The target is an RNA polymerase sigma-70 region 4 domain-containing protein from an Acidimicrobiales bacterium.

Target sequence: MDRQHEDAIAAIERTIEASQALRAQLRSGEAIGRKMIKKLEDGVPISGSVEAAGAVASDLRQNTNYVLAEFEHRRHEMRMAFIGPSLDEGMSIGEIGRSLGVSRQLAARLAKEAHGGSPAETG

Starting minibinder: SEDEEKLKSLLKEVEEVISAFEEGKLSKKEAISKLNSIVDRTLEVQENSGDDLKVAFIANKLVSYIPKAIASIEDSPNN

The predicted pose of the binder on its target:
Amino acid sequence: MDRQHEDAIAAIERTIEASQALRAQLRSGEAIGRKMIKKLEDGVPISGSVEAAGAVASDLRQNTNYVLAEFEHRRHEMRMAFIGPSLDEGMSIGEIGRSLGVSRQLAARLAKEAHGGSPAETG
Amino acid sequence: SEDEEKLKSLLKEVEEVISAFEEGKLSKKEAISKLNSIVDRTLEVQENSGDDLKVAFIANKLVSYIPKAIASIEDSPNN
Repeated sequence: MDRQHEDAIAAIERTIEASQALRAQLRSGEAIGRKMIKKLEDGVPISGSVEAAGAVASDLRQNTNYVLAEFEHRRHEMRMAFIGPSLDEGMSIGEIGRSLGVSRQLAARLAKEAHGGSPAETG
Repeated sequence: SEDEEKLKSLLKEVEEVISAFEEGKLSKKEAISKLNSIVDRTLEVQENSGDDLKVAFIANKLVSYIPKAIASIEDSPNN
């Protein structure tokens, strides 16, 4: 119906999907950690665990970084999808800053981005 | 191992969902829903695998792969 409404809903949906991916990755990392604890409690030497886990520990870190970055990106897009329409409906930059819990300076920058700034230059 | 075979079967399911989407047999929403279900099943295998770190890392690779596949589906010109 309203295009801005549809865009905000889609941004929330993409944020929810990214949140689900992050939760799944963190649960997987917790399971790995619990298995490593059991190995150490059973007396496996620390050096043996590091060697066995070396390359896969790097993969775990990279995988976690990817899903965290995706979540932050989608959350930023969701923020933009609300700030633009809020400005159009008469919210001041000060009101937006208070509602979002960010400084007035950050709120002003986000407002500028929502009205025509480049999304690639903000985190 | 039995858990490794379960993970191989789950990866095969992921590839089948992707192929069905590319062939137009599944919508984006249907494909993403199926992929999220496979994530949950992969986590169950991982959590039920005792202290098997090899299974745990294989499962983690699959859990990490699926969100990348979902992103690719979302960016596809197909519907």

All structures and binding outcomes described here are computational predictions, and none has been measured.

## Position 57

What does F57→L do in the binder's third helix, when the starting design has no reliable pose from which to read contacts? The mutant ranks about level with the start and still finds no definite placement. The start remains the current lead.

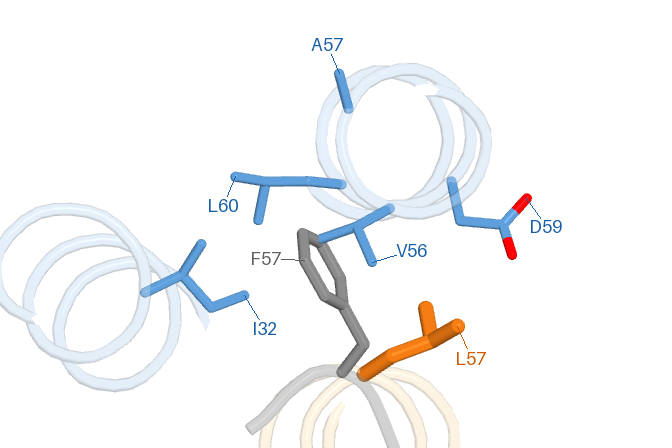
F57→L near target I32, V56 and L60, with the old side chain gray, the new one orange and target residues blue. These views use one predicted model apiece and draw its polar contacts as dashes; only those that persist from model to model count as bonds in the text.

## Positions 47 and 60

How about E47→R in the second helix with N60→H in the third, again with no known contacts? The calculation disfavors the pair. The pose stays uncertain, so contacts cannot say why.

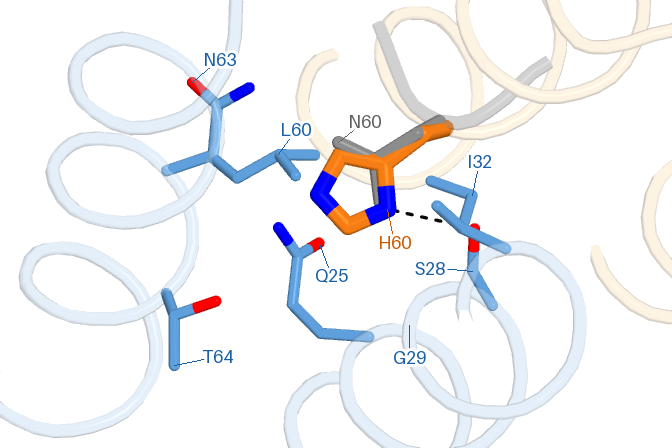
N60→H near target Q25, S28 and N63.

## Positions 36 and 53

What if the same two unplaced helices take N36→T and L53→S? This mutant ranks lower and is also unplaced. Losing leucine's hydrophobic surface may matter, but that is a guess.

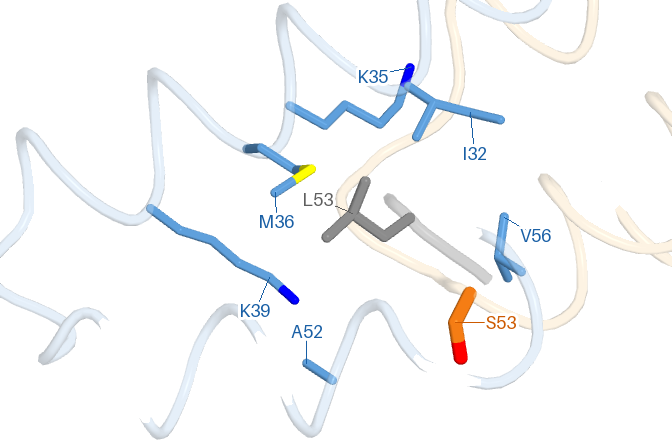
L53→S near target K35, M36 and K39.

## Positions 52 and 61

Still lacking a pose, what should we expect from D52→E in a loop and K61→N in the third helix? The calculation favors this mutant, which becomes the current lead. A reliable pose emerges, with N61 hydrogen-bonding to target N63 and E52 making no lasting contact. The neutral amide plausibly helps, though the changes are not tested separately.

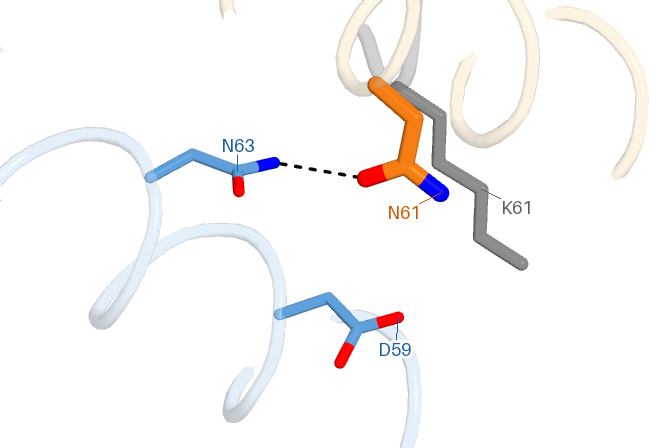
K61→N near target D59 and N63.

## Positions 43 and 51

Binder L43 packs against target A24, R27 and S28, while loop residue D51 rests on target K38, near the like-charged D42. What follows from L43→R with D51→L? A much weaker binder is expected, and the pose is lost. An arginine beside target R27 could bring both crowding and repulsion, although D51→L may contribute.

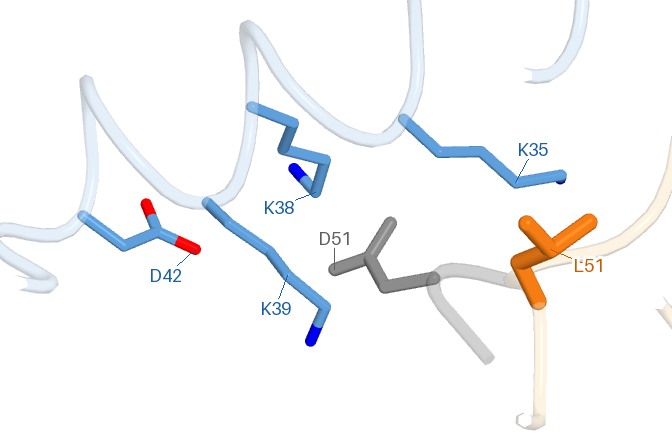
D51→L, laid onto the earlier design's pose, near target K38 and D42.

## Positions 63 and 64

Binder V63 sits against target A24, and S64 packs and hydrogen-bonds with target N63. How do V63→Y and S64→N fare? The mutant is far inferior by the score, with no dependable pose. Tyrosine may be too bulky for valine's place, but the pair does not isolate it.

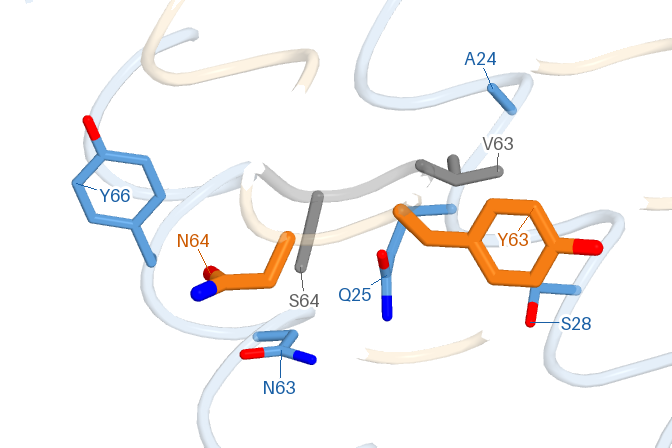
V63→Y and S64→N near target A24, Q25 and N63.

## Positions 36 and 74

Binder N36 only grazes target Q20, and E74 forms a salt bridge with target R14. What comes of N36→Q with E74→S? The mutant ranks higher and takes over as the current lead. Q36 hydrogen-bonds to Q20, probably thanks to its extra reach. S74 hydrogen-bonds to target E17 and makes a backbone hydrogen bond with R14. Elsewhere, binder I70 settles against E17, and D75 pairs with target R74.

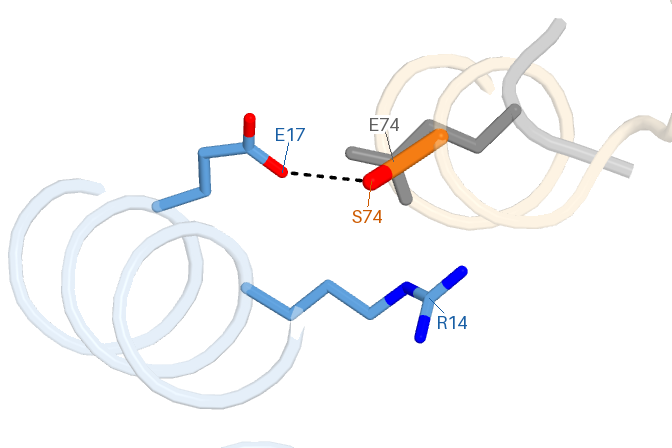
E74→S near target R14 and E17.

## Positions 36, 53 and 71

Binder Q36 bonds to target Q20, L53 packs on target K35, M36 and K39, and A71 brushes target E70 and R74. What about Q36→F, L53→R and A71→V together? The calculation strongly disfavors them, and the pose dissolves. Phenylalanine cannot replace the amide's hydrogen bond, and arginine brings positive charge toward target lysines. Either could be responsible, as could the valine.

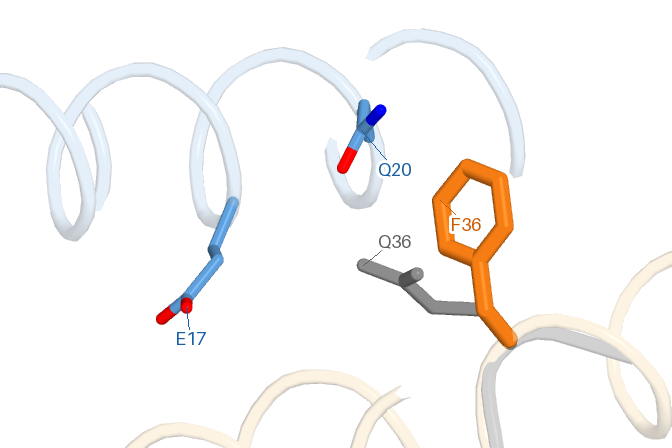
Q36→F, laid onto the earlier design's pose, near target E17 and Q20.

## Position 70

Binder I70 packs against target E17. What happens when I70→V trims one carbon? The mutant is expected to be a stronger binder and becomes the current lead. Valine packs on the same residue, so the contacts leave the gain unexplained.

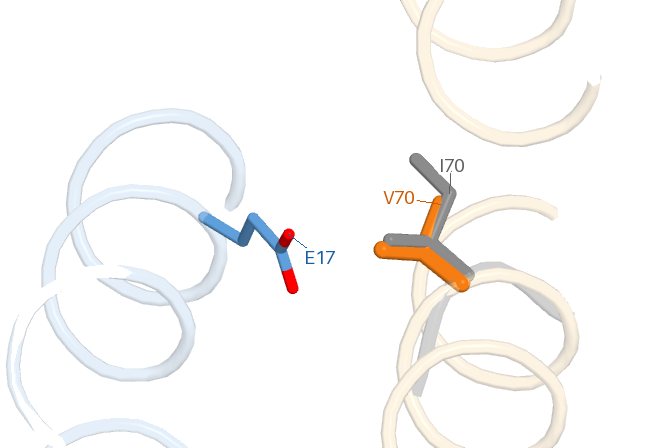
I70→V beside target E17.

## Positions 51, 53 and 64

Binder D51 touches target K38, L53 lies on target K35, M36 and K39, and S64 bonds to target N63. How do D51→W, L53→I and S64→Y compare? They rank lower. On the target, W51 meets K35, I53 shifts to A52, and Y64 packs on N63, Y66 and V67. Binder N60 and N61 gain contacts, but S49 and A56 lose target K35, and binder I32 loses target E17. The added bulk may displace a better arrangement.

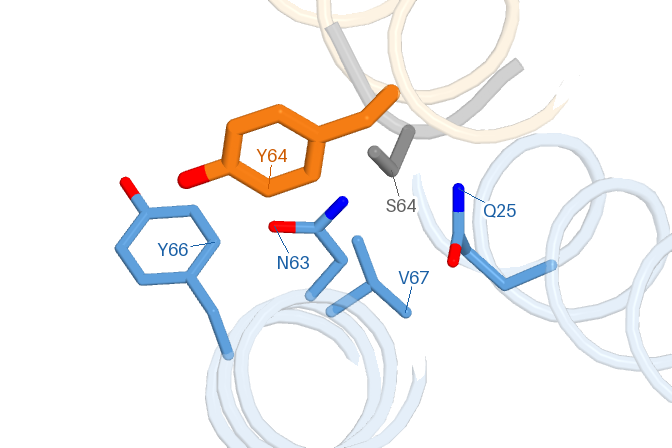
S64→Y near target N63, Y66 and V67.

## Positions 46, 70 and 71

Binder Q46 hydrogen-bonds to the side chain and backbone of target S28 and packs on S28 and A31. V70 rests on target E17, and A71 skims target E70 and R74. What do Q46→S, V70→A and A71→L bring? The mutant ranks far lower. S46 makes a backbone hydrogen bond with target K35, A70 loses steady contact, and L71 packs on target E70. Binder Q36 and S74 also lose their bonds to target Q20 and R14. The shortened side chains probably cannot reach their former partners.

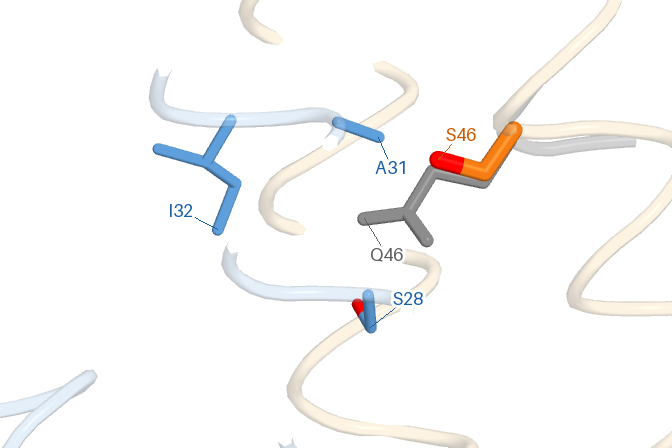
Q46→S near target S28 and A31.

## Position 43

Binder L43 lies against target A24, R27 and S28. What does the similarly sized but polar L43→N do alone? A far weaker binder is predicted. N43 still packs on A24 and R27 and hydrogen-bonds to A24's backbone, but leaves S28. Binder E47 gains packing on R27, while L53 loses target M36. In this design, the new bond apparently does not repay the lost packing.

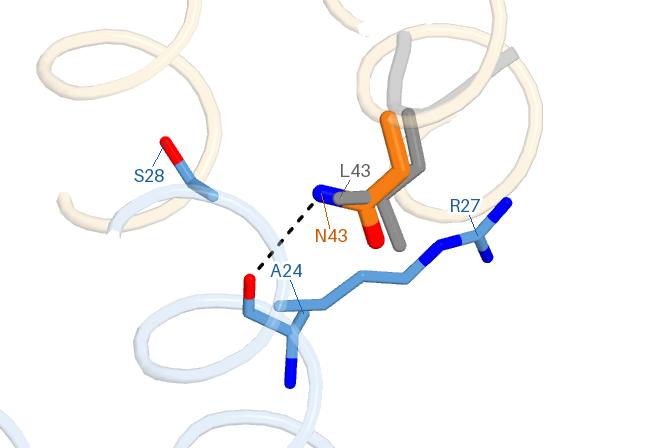
L43→N near target A24, R27 and S28.

## Positions 36 and 70

With Q36 bonded to target Q20 and V70 against target E17, what happens on restoring the starting residues through Q36→N and V70→I? The result is inferior by the score. Both barely reach their partners. This fits the earlier gain from valine alone and suggests that glutamine's length matters too.

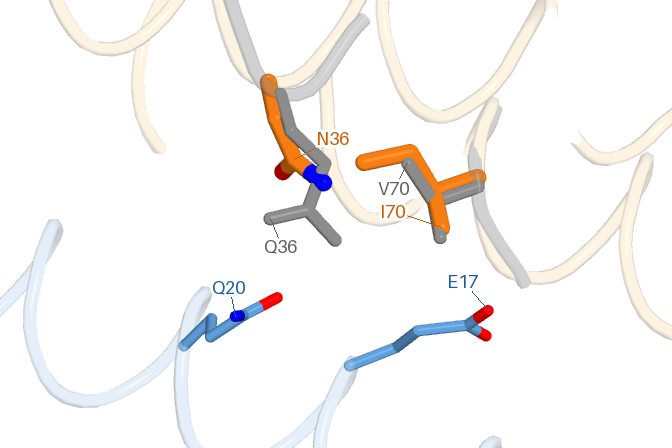
Q36→N and V70→I near target Q20 and E17.

## Positions 39, 68 and 78

Binder V39 hardly touches target A24, K68 packs on target Y66, and loop residue N78 has no stable partner. What do V39→T, K68→R and N78→Q yield? The calculation favors the trio, making it the current lead. The contacts are essentially unchanged and offer no explanation, though arginine's flat charged group can suit an aromatic neighbor.

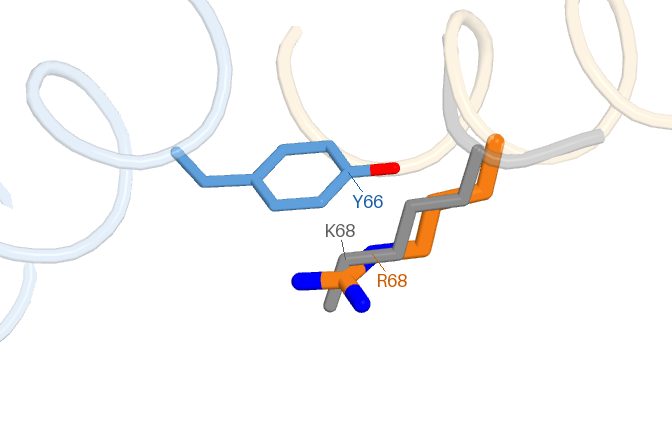
K68→R beside target Y66.

## Positions 64 and 67

Binder S64 bonds to target N63, and P67 packs on target A21. How does S64→N fare alongside P67→A? The mutant is superior by the score and is now the current lead. N64 packs and hydrogen-bonds with both target Q25 and N63, while A67 lightly touches target A21, Y66 and V67. Binder N60 and V63 gain contacts with Q25, and N60 also packs on target L60. These gains seem to outweigh V70 losing target E17, and S74 and D75 losing target R14. Removing proline may also steady the helix. N64 evidently can fit, which casts more suspicion on V63→Y earlier.

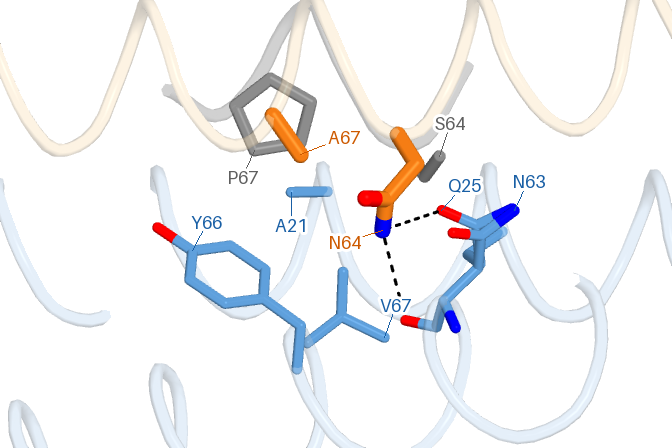
S64→N and P67→A near target A21, Q25, N63 and Y66.

## Position 43 again

In the current lead, L43 still packs on target A24, R27 and S28. What does L43→N do here? It ranks about the same and is not kept. N43 again bonds to A24's backbone and packs on R27, with binder E47 gaining R27 and L53 losing target M36. Such similar contacts cannot explain the different outcome; perhaps the intervening changes leave the interface less dependent on leucine.

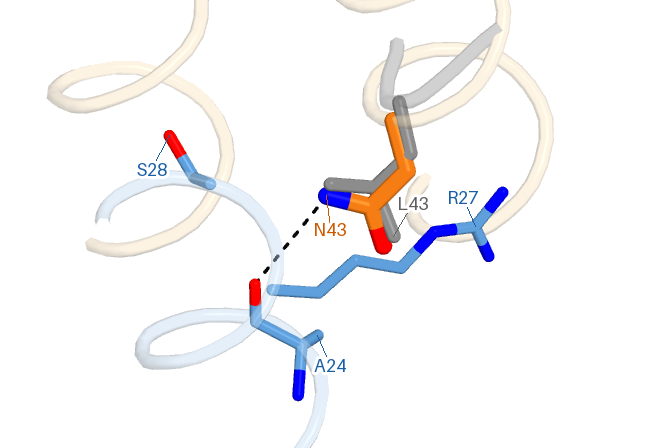
L43→N near target A24, R27 and S28.

## Positions 57 and 75

Binder F57 packs on target I32, V56 and L60, and D75 forms a salt bridge with target R74. What about F57→I with D75→E? The calculation shows no real preference, so the current lead stands. I57 packs on target V56 and D59, while E75 keeps the bridge but approaches the like-charged target E77. Binder N61 gains contact with D59, and N60 loses target L60. Gains and losses may cancel.

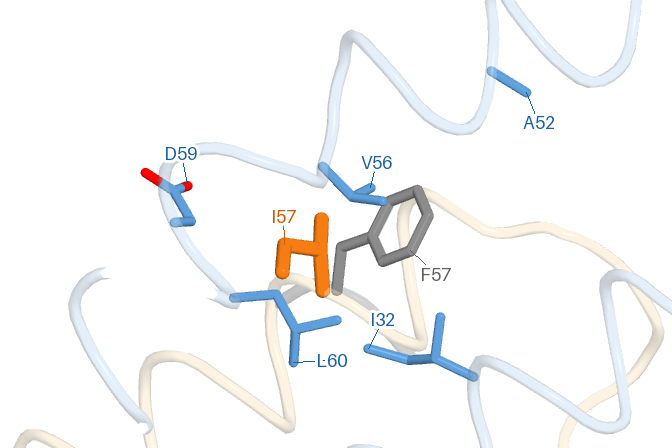
F57→I near target I32, V56, D59 and L60.

## What the target wants

The best design carries N36→Q, V39→T, D52→E, K61→N, S64→N, P67→A, K68→R, I70→V, E74→S and N78→Q. It ranks far above the start and has a confidently predicted interface.

Final sequence: SEDEEKLKSLLKEVEEVISAFEEGKLSKKEAISKLQSITDRTLEVQENSGDELKVAFIANNLVNYIARAVASISDSPQN

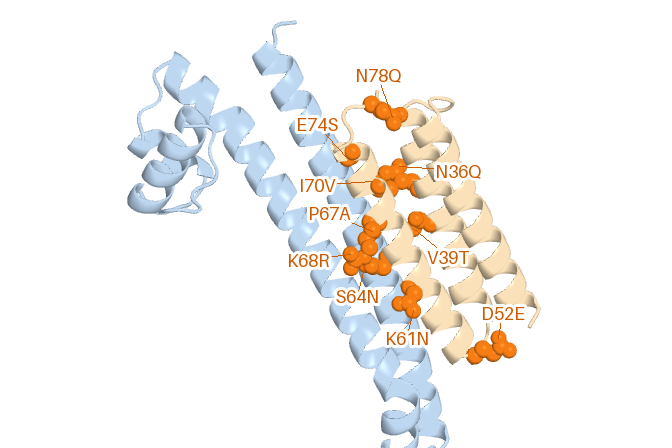
The final complex, with the target pale blue, the binder pale orange and side chains that differ from the start as orange spheres.

The predictions favor amides along the binder's second and third helices: Q36 for target Q20, Q46 for target S28, and N60, N61 and N64 around target Q25 and N63. Hydrophobic packing comes from L43 and V63 near target A24, L53 at target K35, M36 and K39, and F57 at target I32, V56 and L60. Leucine is the safer choice at 43, although the final design tolerates asparagine, and valine is preferred to isoleucine at 70.

Around the edges, the model pairs binder K29, E47 and D75 with target E13, R27 and R74, binder S74 with target E17, and binder R68 with target Y66. It tends to disfavor arginine at 43 or 53, aromatic rings at 36, 51, 63 or 64, and shorter side chains at 36 or 46. These cautions come from combined changes, so each remains an inference.